Client: My target is an NTP pyrophosphohydrolase MazG-like domain-containing protein: MTIRELQEQIRRTYLERDAQRGLERTFLWFVEEVGELARLVKSDGRDPAALQQEFSDVLAWLLSVANLLGVDVETAAHRYANGCPKCQSSPCRCPMR

My starting antibody Fv is: VH: QVQLQESGPGLVKPSETLSLTCTVSGFSVSLYAWHWVRQAPGKGLEWLGVIYVVGFTYYNTPFTSRLTISVDTSKNQFSLKLSSVTAADTAVYYCARDSFNAFDHWGQGTLVTVSS VL: EIVLTQSPDFQSVTPKEKVTITCRASQSTIGPPHWYQQKPDQSPKLLIKHTNELDSGIPSRFSGSGSGTDFTLTINSLEAEDAATYYCQQSSFGSTTFGQGTKLEIK

Predicted starting complex, target first:
Amino acid sequence: MTIRELQEQIRRTYLERDAQRGLERTFLWFVEEVGELARLVKSDGRDPAALQQEFSDVLAWLLSVANLLGVDVETAAHRYANGCPKCQSSPCRCPMR
Amino acid sequence: QVQLQESGPGLVKPSETLSLTCTVSGFSVSLYAWHWVRQAPGKGLEWLGVIYVVGFTYYNTPFTSRLTISVDTSKNQFSLKLSSVTAADTAVYYCARDSFNAFDHWGQGTLVTVSS
Amino acid sequence: EIVLTQSPDFQSVTPKEKVTITCRASQSTIGPPHWYQQKPDQSPKLLIKHTNELDSGIPSRFSGSGSGTDFTLTINSLEAEDAATYYCQQSSFGSTTFGQGTKLEIK
């Protein structure tokens, strides 16, 4: 499954509800989901299944925001396909920090 | 079955506003972004602009002062208004659906002639 | 602004020949181009999306390739019904441009 295929499925499933909710509130839900991921990352007992679910939820909210803004995420991600977008190397050779 | 159909006056006088509507059937206008493209007789395709689901628009630079694209979700339609037209605006006007930057569905096109 | 330049502008072709149409972008980094076929008095029809993906129902004799600034549409065994004008298209966020078109006629 490609990023574009997932983004299309997210559009079919959620875009109408997300558009009704609006861009600002949909973005705030994405931020909240990132916060839930952060809580799992900090916890002493990282449950692999809970972590996997939370990554999937964060990704789904990001794709929902992208659909509202008309961004093709697979195209946007292509700049990383052949190494660092600044120095073009894998691993990156840019100065640290 | 997604279908798009342009409608509006075929004849518009110079200096007036060209107004077209695209009626979408078989799919909700709220689920995609929508474009207007035109083609002057014997010429190539010229992109005019796009409207996204949340209502924001981008217009091709020559048209930014004259073009308005809007959506009416209750009628499942989107529309074009082009003000201050001249003979140079005579063209076939198409509406099209955006799917990941490819235009996968087009209307039949409607000829609009600008003449006195 | 990204300018797409197609080559050739016009070509007279014989059925069963291989035909190649090129699309060159003015900048080395654009989103993947798309290709359209337009027959006389008809709307454009999407042939190939994202450089090399055939749209549903498009015959396998059509193919696309390319990277960077140079892209091609190939018809591997031309049929009479392929007489049309062909356009490449690119979009970055919010901005769309078309090539000037390539007209194919059957000899």

What is the site like?

Consultant: It is mostly helical, with nonpolar L15, L23, L68 and L69, a loop at G70, V71 and D72, and polar residues including R4, E8, R11, T75 and H78. All structures and outcomes here are computed, not measured. Numbering is sequential along each chain; antibody residues are marked heavy or light, and unmarked ones are the target's.

Client: Do heavy V54→A with light I30→G, G31→N and F93→W push predicted affinity up or down?

Consultant: Up, so this candidate becomes the reference. The starting design has no reliable placement on the target. Now heavy A54 rests against L23 and L68, with a backbone-to-backbone hydrogen bond to L68, and light W93 hydrogen-bonds to the backbone of L69. Light G30 and N31 graze T75. Alanine may let the backbones approach, and tryptophan offers a donor that phenylalanine lacks, but all four changes share the credit.

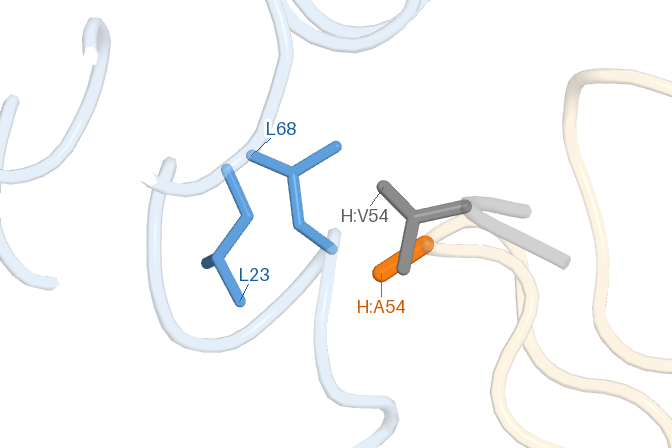
Heavy V54→A beside L23 and L68, with the old side chain gray, the new one orange and target residues blue. These views use one predicted model apiece and draw its polar contacts as dashes; a bond that most other predictions lack is treated as absent in the text.

Client: Would heavy Y58→F and S99→L be expected to bind better or worse than the reference?

Consultant: Better, and both are kept. Heavy 58 makes no lasting contact either way. Heavy L99 brushes E8 and R11, where serine had no stable contact. Leucine's reach may help, though such light contact explains little.

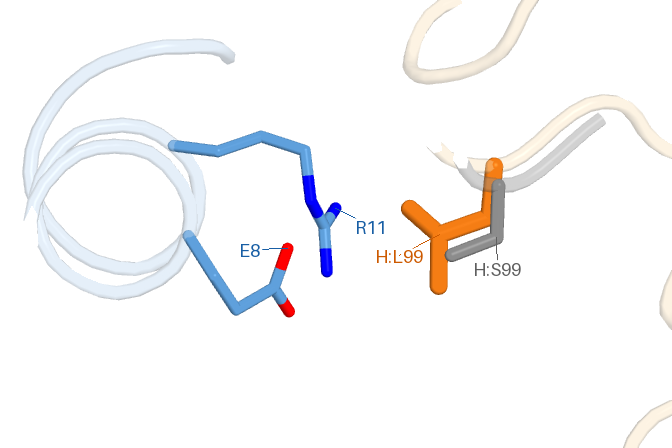
Heavy S99→L beside target E8 and R11.

Client: Are heavy Y52→R and L99→F with light H50→L a predicted upgrade or downgrade?

Consultant: A large downgrade, so the reference stays. There, heavy Y52 lies against L69 and G70, heavy L99 brushes E8 and R11, and light H50 meets R4. The candidate cannot be placed reliably. Replacing a ring with a charge beside nonpolar L69 is one plausible cost.

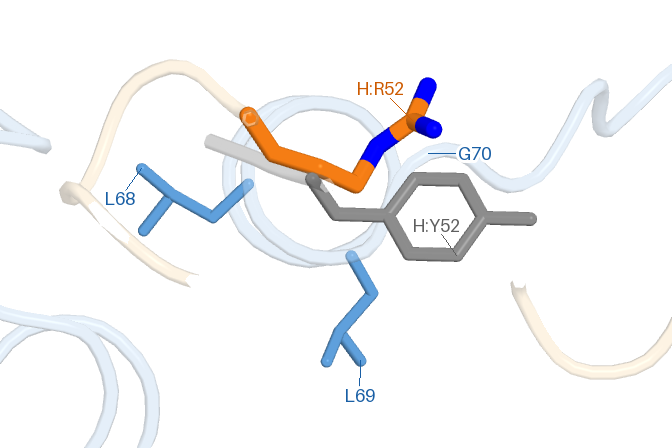
Heavy Y52→R beside target L68, L69 and G70.

Client: Is the modelled interaction likely to be reinforced by heavy L31→K and V53→T with light N31→T?

Consultant: No, likely badly undermined. In the reference, heavy L31 covers L15 and E16, heavy V53 sits against L15 and L68, and light N31 grazes T75. No dependable pose remains, perhaps because both heavy changes bring polar groups to a leucine patch.

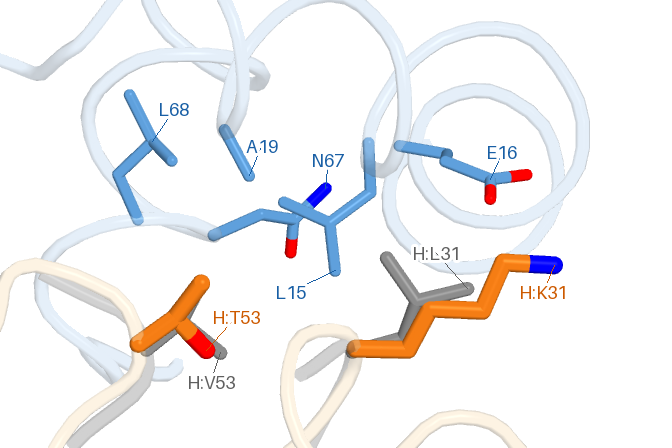
Heavy V53→T and L31→K near target L15, E16 and L68.

Client: True or false: heavy S30→R, L31→I and V53→L with light P32→N strengthen predicted binding.

Consultant: False; it gets far weaker in the prediction, and the docking becomes uncertain. Heavy S30 originally skims A19, light P32 leans on T75, and heavy L31 and V53 share L15. The last two stay nonpolar, so shape may matter, but the new arginine or lost proline could equally be responsible.

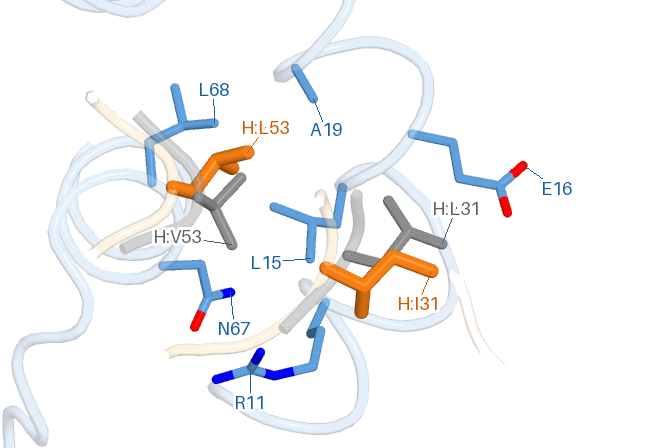
Heavy V53→L and L31→I near target L15, E16 and L68.

Client: Are heavy Y52→F, F100→L and N101→R a computed improvement?

Consultant: No, a big step backward, with no trustworthy pose. The reference sets heavy F100 against R4, Q7, E8 and D72, heavy Y52 against L69 and G70, and heavy N101 lightly against G70 and D72. Leucine may not fill the space of that broad ring, although the lost hydroxyl and added charge confound the comparison.

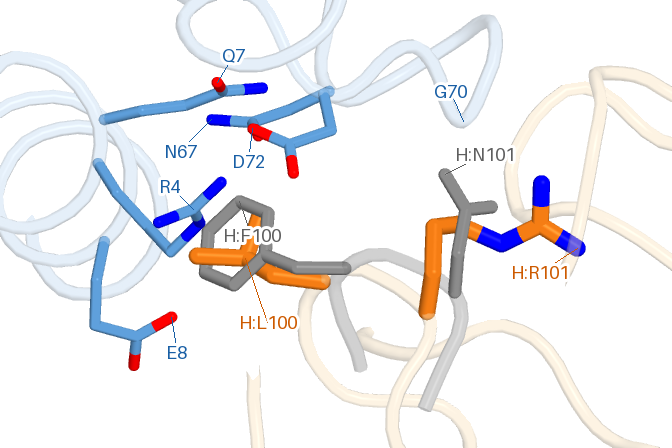
Heavy F100→L and N101→R near target R4, Q7, E8, G70 and D72.

Client: I'd welcome your opinion on whether heavy V53→S and F100→K with light H50→W and W93→F push predicted affinity up or down.

Consultant: Sharply down. These disturb heavy V53 on L15 and L68, heavy F100 and light H50 around R4, and the bond from light W93 to L69. No clear binding mode survives. Serine offers less nonpolar surface and lysine may be repelled by R4, but neither effect is isolated.

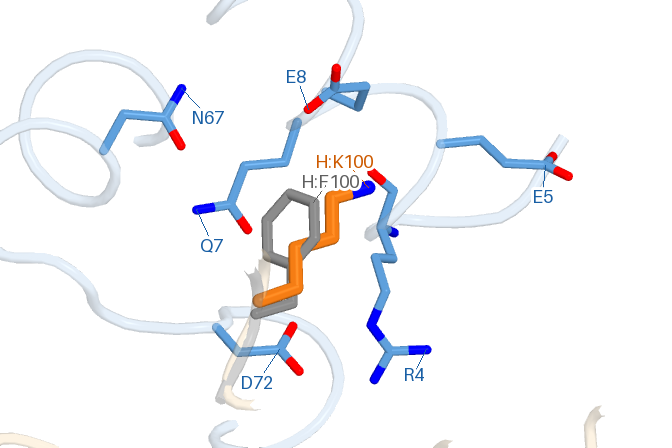
Heavy F100→K, laid onto the reference pose, near target R4, Q7, E8 and D72.

Client: Would heavy D98→E with light P32→D and S92→G bind better or worse in the model?

Consultant: Better, making this the reference. Heavy E98 just reaches G70, where aspartate has no steady contact. Light 32 trades packing against T75 for glancing contact with R4 and H78, which may suit its negative charge. Light 92 stays out of contact. Elsewhere, the backbones of heavy L31 and light G30 gain hydrogen bonds to R11 and H78 respectively, while heavy Y32 loses its bond to R11, and heavy V53 and A54 their packing with L15 and L68 respectively. The gain may reflect this wider resettling.

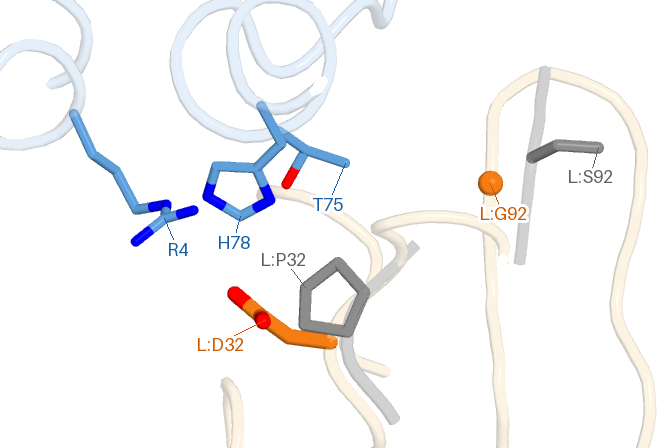
Light P32→D and S92→G with target R4, T75 and H78.

Client: For predicted binding, are heavy F56→L and N101→Y an upgrade or a downgrade?

Consultant: An upgrade, and both carry forward. Where asparagine only brushes D72 and T75, heavy Y101 lies across V71, D72 and T75 and hydrogen-bonds to the backbone of D72. Heavy 56 gives up packing with L23 and L69 for a faint touch on L69, while heavy V53 regains L15 and heavy A54 regains L68. Tyrosine's ring and hydroxyl seem suited to this loop, though the smaller leucine may also help its neighbours settle.

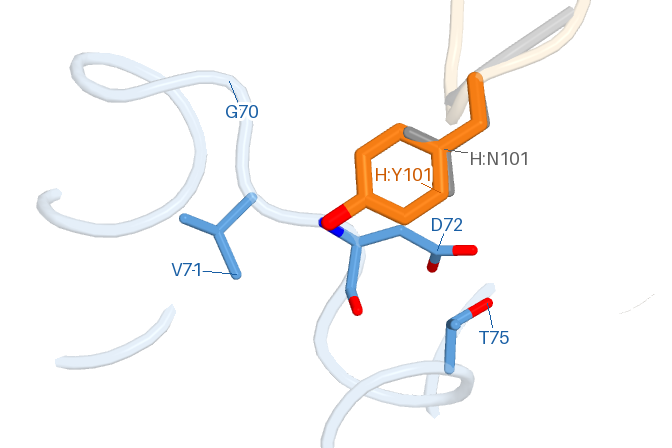
Heavy N101→Y beside target G70, V71, D72 and T75.

Client: Are light G30→D and W93→L likely to reinforce the computed interaction?

Consultant: No, it is likely left as is, so the reference stands. Light D30 keeps the backbone bond to H78 and adds packing with H78 and R79. Light L93 still covers G70 and V71 but loses the bond to L69, and heavy Y101 slips off V71. Gains and losses may cancel, or that bond may be dispensable.

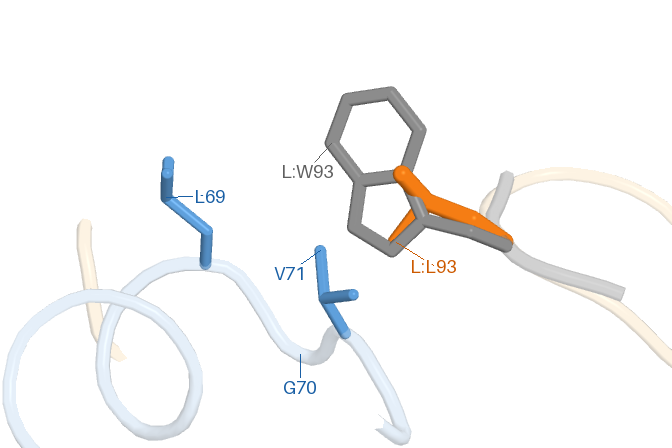
Light W93→L beside target L69, G70 and V71.

Client: True or false: heavy L99→V and Y101→R with light G30→E strengthen binding.

Consultant: False; predicted binding gets much weaker. Heavy 99 leaves R11 and merely grazes E8. Heavy R101 touches D72 and bonds to the backbone of G70, but lacks tyrosine's coverage of V71 and T75. Light E30 meets H78 without the backbone bond. Light N31 also loses T75, light W93 loses G70, and the salt bridge from light E53 to R4 breaks. A positive charge beside D72 apparently cannot offset all this.

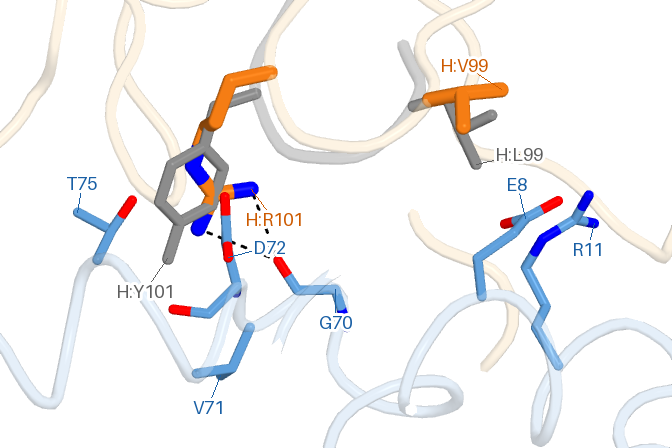
Heavy Y101→R and L99→V near target E8, R11, G70, V71, D72 and T75.

Client: Are heavy F100→D and Y101→L with light H50→D an expected improvement?

Consultant: No, a long step backward, and the pose is unresolved. Gone are the heavy-chain rings spanning R4, Q7, E8, V71, D72 and T75, and the light-chain histidine against R4. Acids near an arginine look attractive, but probably cannot replace that much packing.

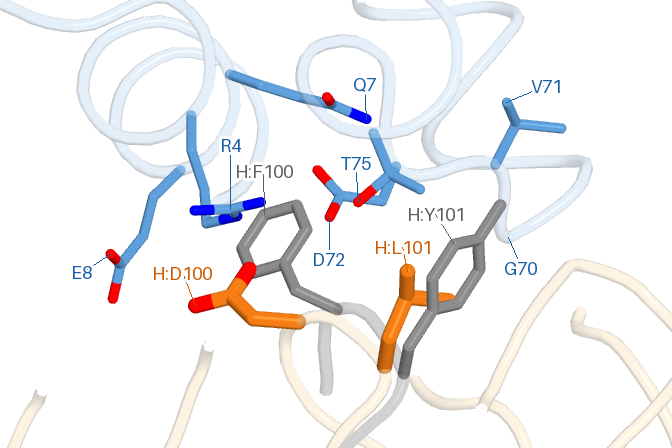
Heavy F100→D and Y101→L, laid onto the reference pose, near target R4, E8, V71, D72 and T75.

Client: Do heavy A54→V and Y101→N with light G30→I move modelled affinity up or down?

Consultant: Down. All three restore starting residues. Heavy V54 still touches L68 but loses L23 and the backbone bond, and heavy N101 only skims D72 and T75. Heavy Y52, heavy V53 and light N31 lose packing too. Light I30 keeps its bond to H78 and adds contact with A76, H78 and R79, seemingly too little compensation.

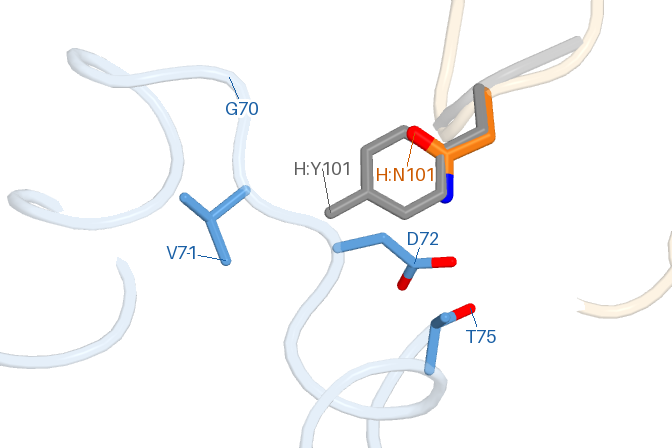
Heavy Y101→N beside target G70, V71, D72 and T75.

Client: Would heavy L31→V, A54→L and F100→H with light H50→E bind better or worse?

Consultant: Far worse than the reference, by prediction. They alter heavy L31 on L15 and E16, heavy A54 on L23 and L68, and heavy F100 and light H50 around R4. Crowding at heavy 54 is plausible, but without a credible pose the contacts cannot identify the cause.

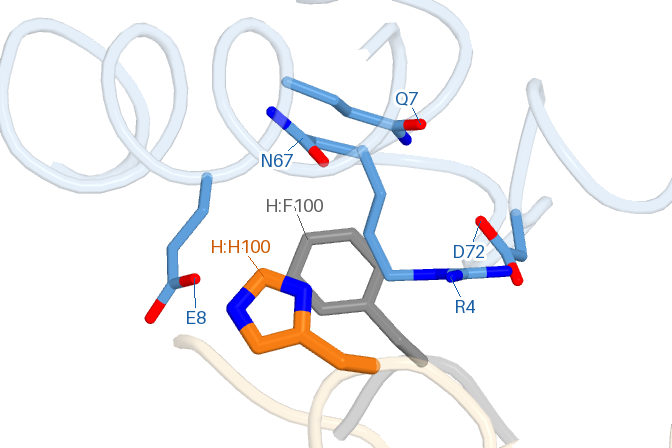
Heavy F100→H, laid onto the reference pose, near target R4, Q7, E8 and D72.

Client: Is the candidate with heavy Y52→W and A54→I a predicted upgrade or downgrade?

Consultant: A severe downgrade. Heavy W52 keeps G70 but loses L69. Heavy I54 still meets L23 and L68, yet the backbone bond disappears. Heavy V53 also leaves L68, and light W93 leaves G70. The added bulk may prop the heavy-chain loop away from the helix.

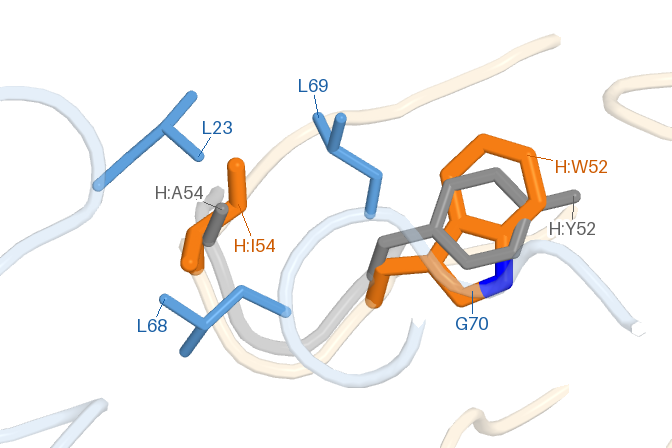
Heavy A54→I and Y52→W beside target L23, L68, L69 and G70.

Client: Is the modelled interaction likely to be reinforced by heavy A54→V and Y101→G?

Consultant: No, likely greatly undermined. Heavy V54 again loses L23 and the bond to L68. Heavy G101 retains none of tyrosine's contacts, and light W93 comes off G70. The fall exceeds that of the candidate combining this valine with heavy N101, perhaps because glycine offers even less, though that candidate also carries light I30.

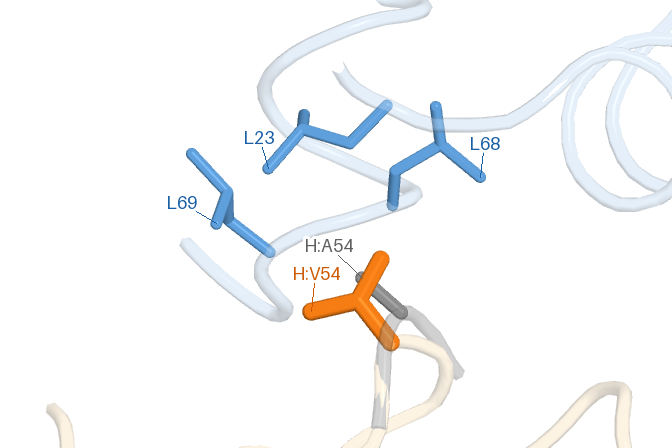
Heavy A54→V beside target L23, L68 and L69.

Client: True or false: heavy V53→I with light W93→P strengthens binding.

Consultant: False; computed binding gets far weaker. Heavy I53 keeps valine's contacts with L15 and L68. Light P93 loses the bond to L69 and scarcely reaches G70 and V71. Proline is the likelier culprit, since the leucine candidate preserves that packing and holds level, but the two changes are not separated.

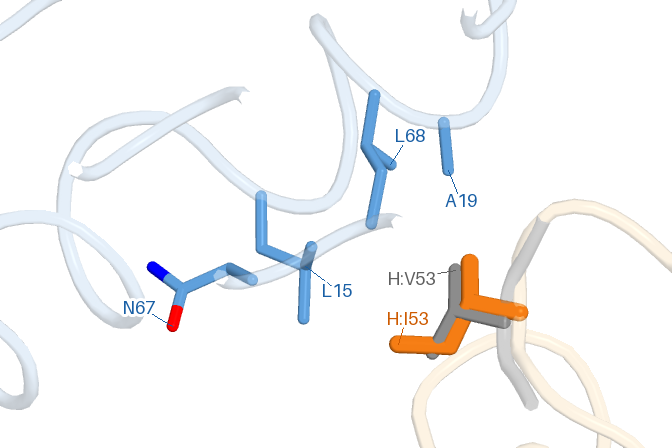
Heavy V53→I beside target L15, A19, N67 and L68.

Client: Which design comes out best overall?

Consultant: The reference established by heavy F56→L and N101→Y. It also carries heavy V54→A, Y58→F, D98→E and S99→L, and light I30→G, G31→N, P32→D, S92→G and F93→W. Its modelled interface is confident, and it is predicted to bind far better than the start.

Its sequence is: VH: QVQLQESGPGLVKPSETLSLTCTVSGFSVSLYAWHWVRQAPGKGLEWLGVIYVAGLTFYNTPFTSRLTISVDTSKNQFSLKLSSVTAADTAVYYCARELFYAFDHWGQGTLVTVSS VL: EIVLTQSPDFQSVTPKEKVTITCRASQSTGNDPHWYQQKPDQSPKLLIKHTNELDSGIPSRFSGSGSGTDFTLTINSLEAEDAATYYCQQSGWGSTTFGQGTKLEIK

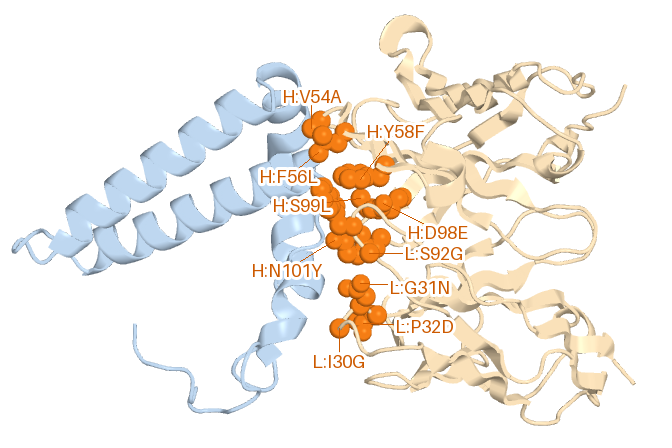
The final complex, with the target pale blue, the antibody pale orange and side chains that differ from the start as orange spheres.

Client: What does this target want from a binder?

Consultant: The predictions favor aromatic rings in CDR-H3: heavy F100 against R4, Q7, E8 and D72, and heavy Y101 along V71, D72 and T75. Over the target's leucines, they favor heavy L31, Y52 and V53, with a small heavy A54 that allows a backbone bond to L68. Light 93 appears to need a sizeable nonpolar side chain over G70 and V71, with tryptophan or perhaps leucine serving. Around these, heavy Y32 and L99 meet R11, light H50 and E53 engage R4, light N31 rests on T75, and the light G30 backbone bonds to H78.

They disfavor extra bulk at heavy 54, polar replacements at heavy 31 and 53, trading the heavy-chain rings for charges or small residues, and proline at light 93. Because every candidate combines changes, each preference remains an inference.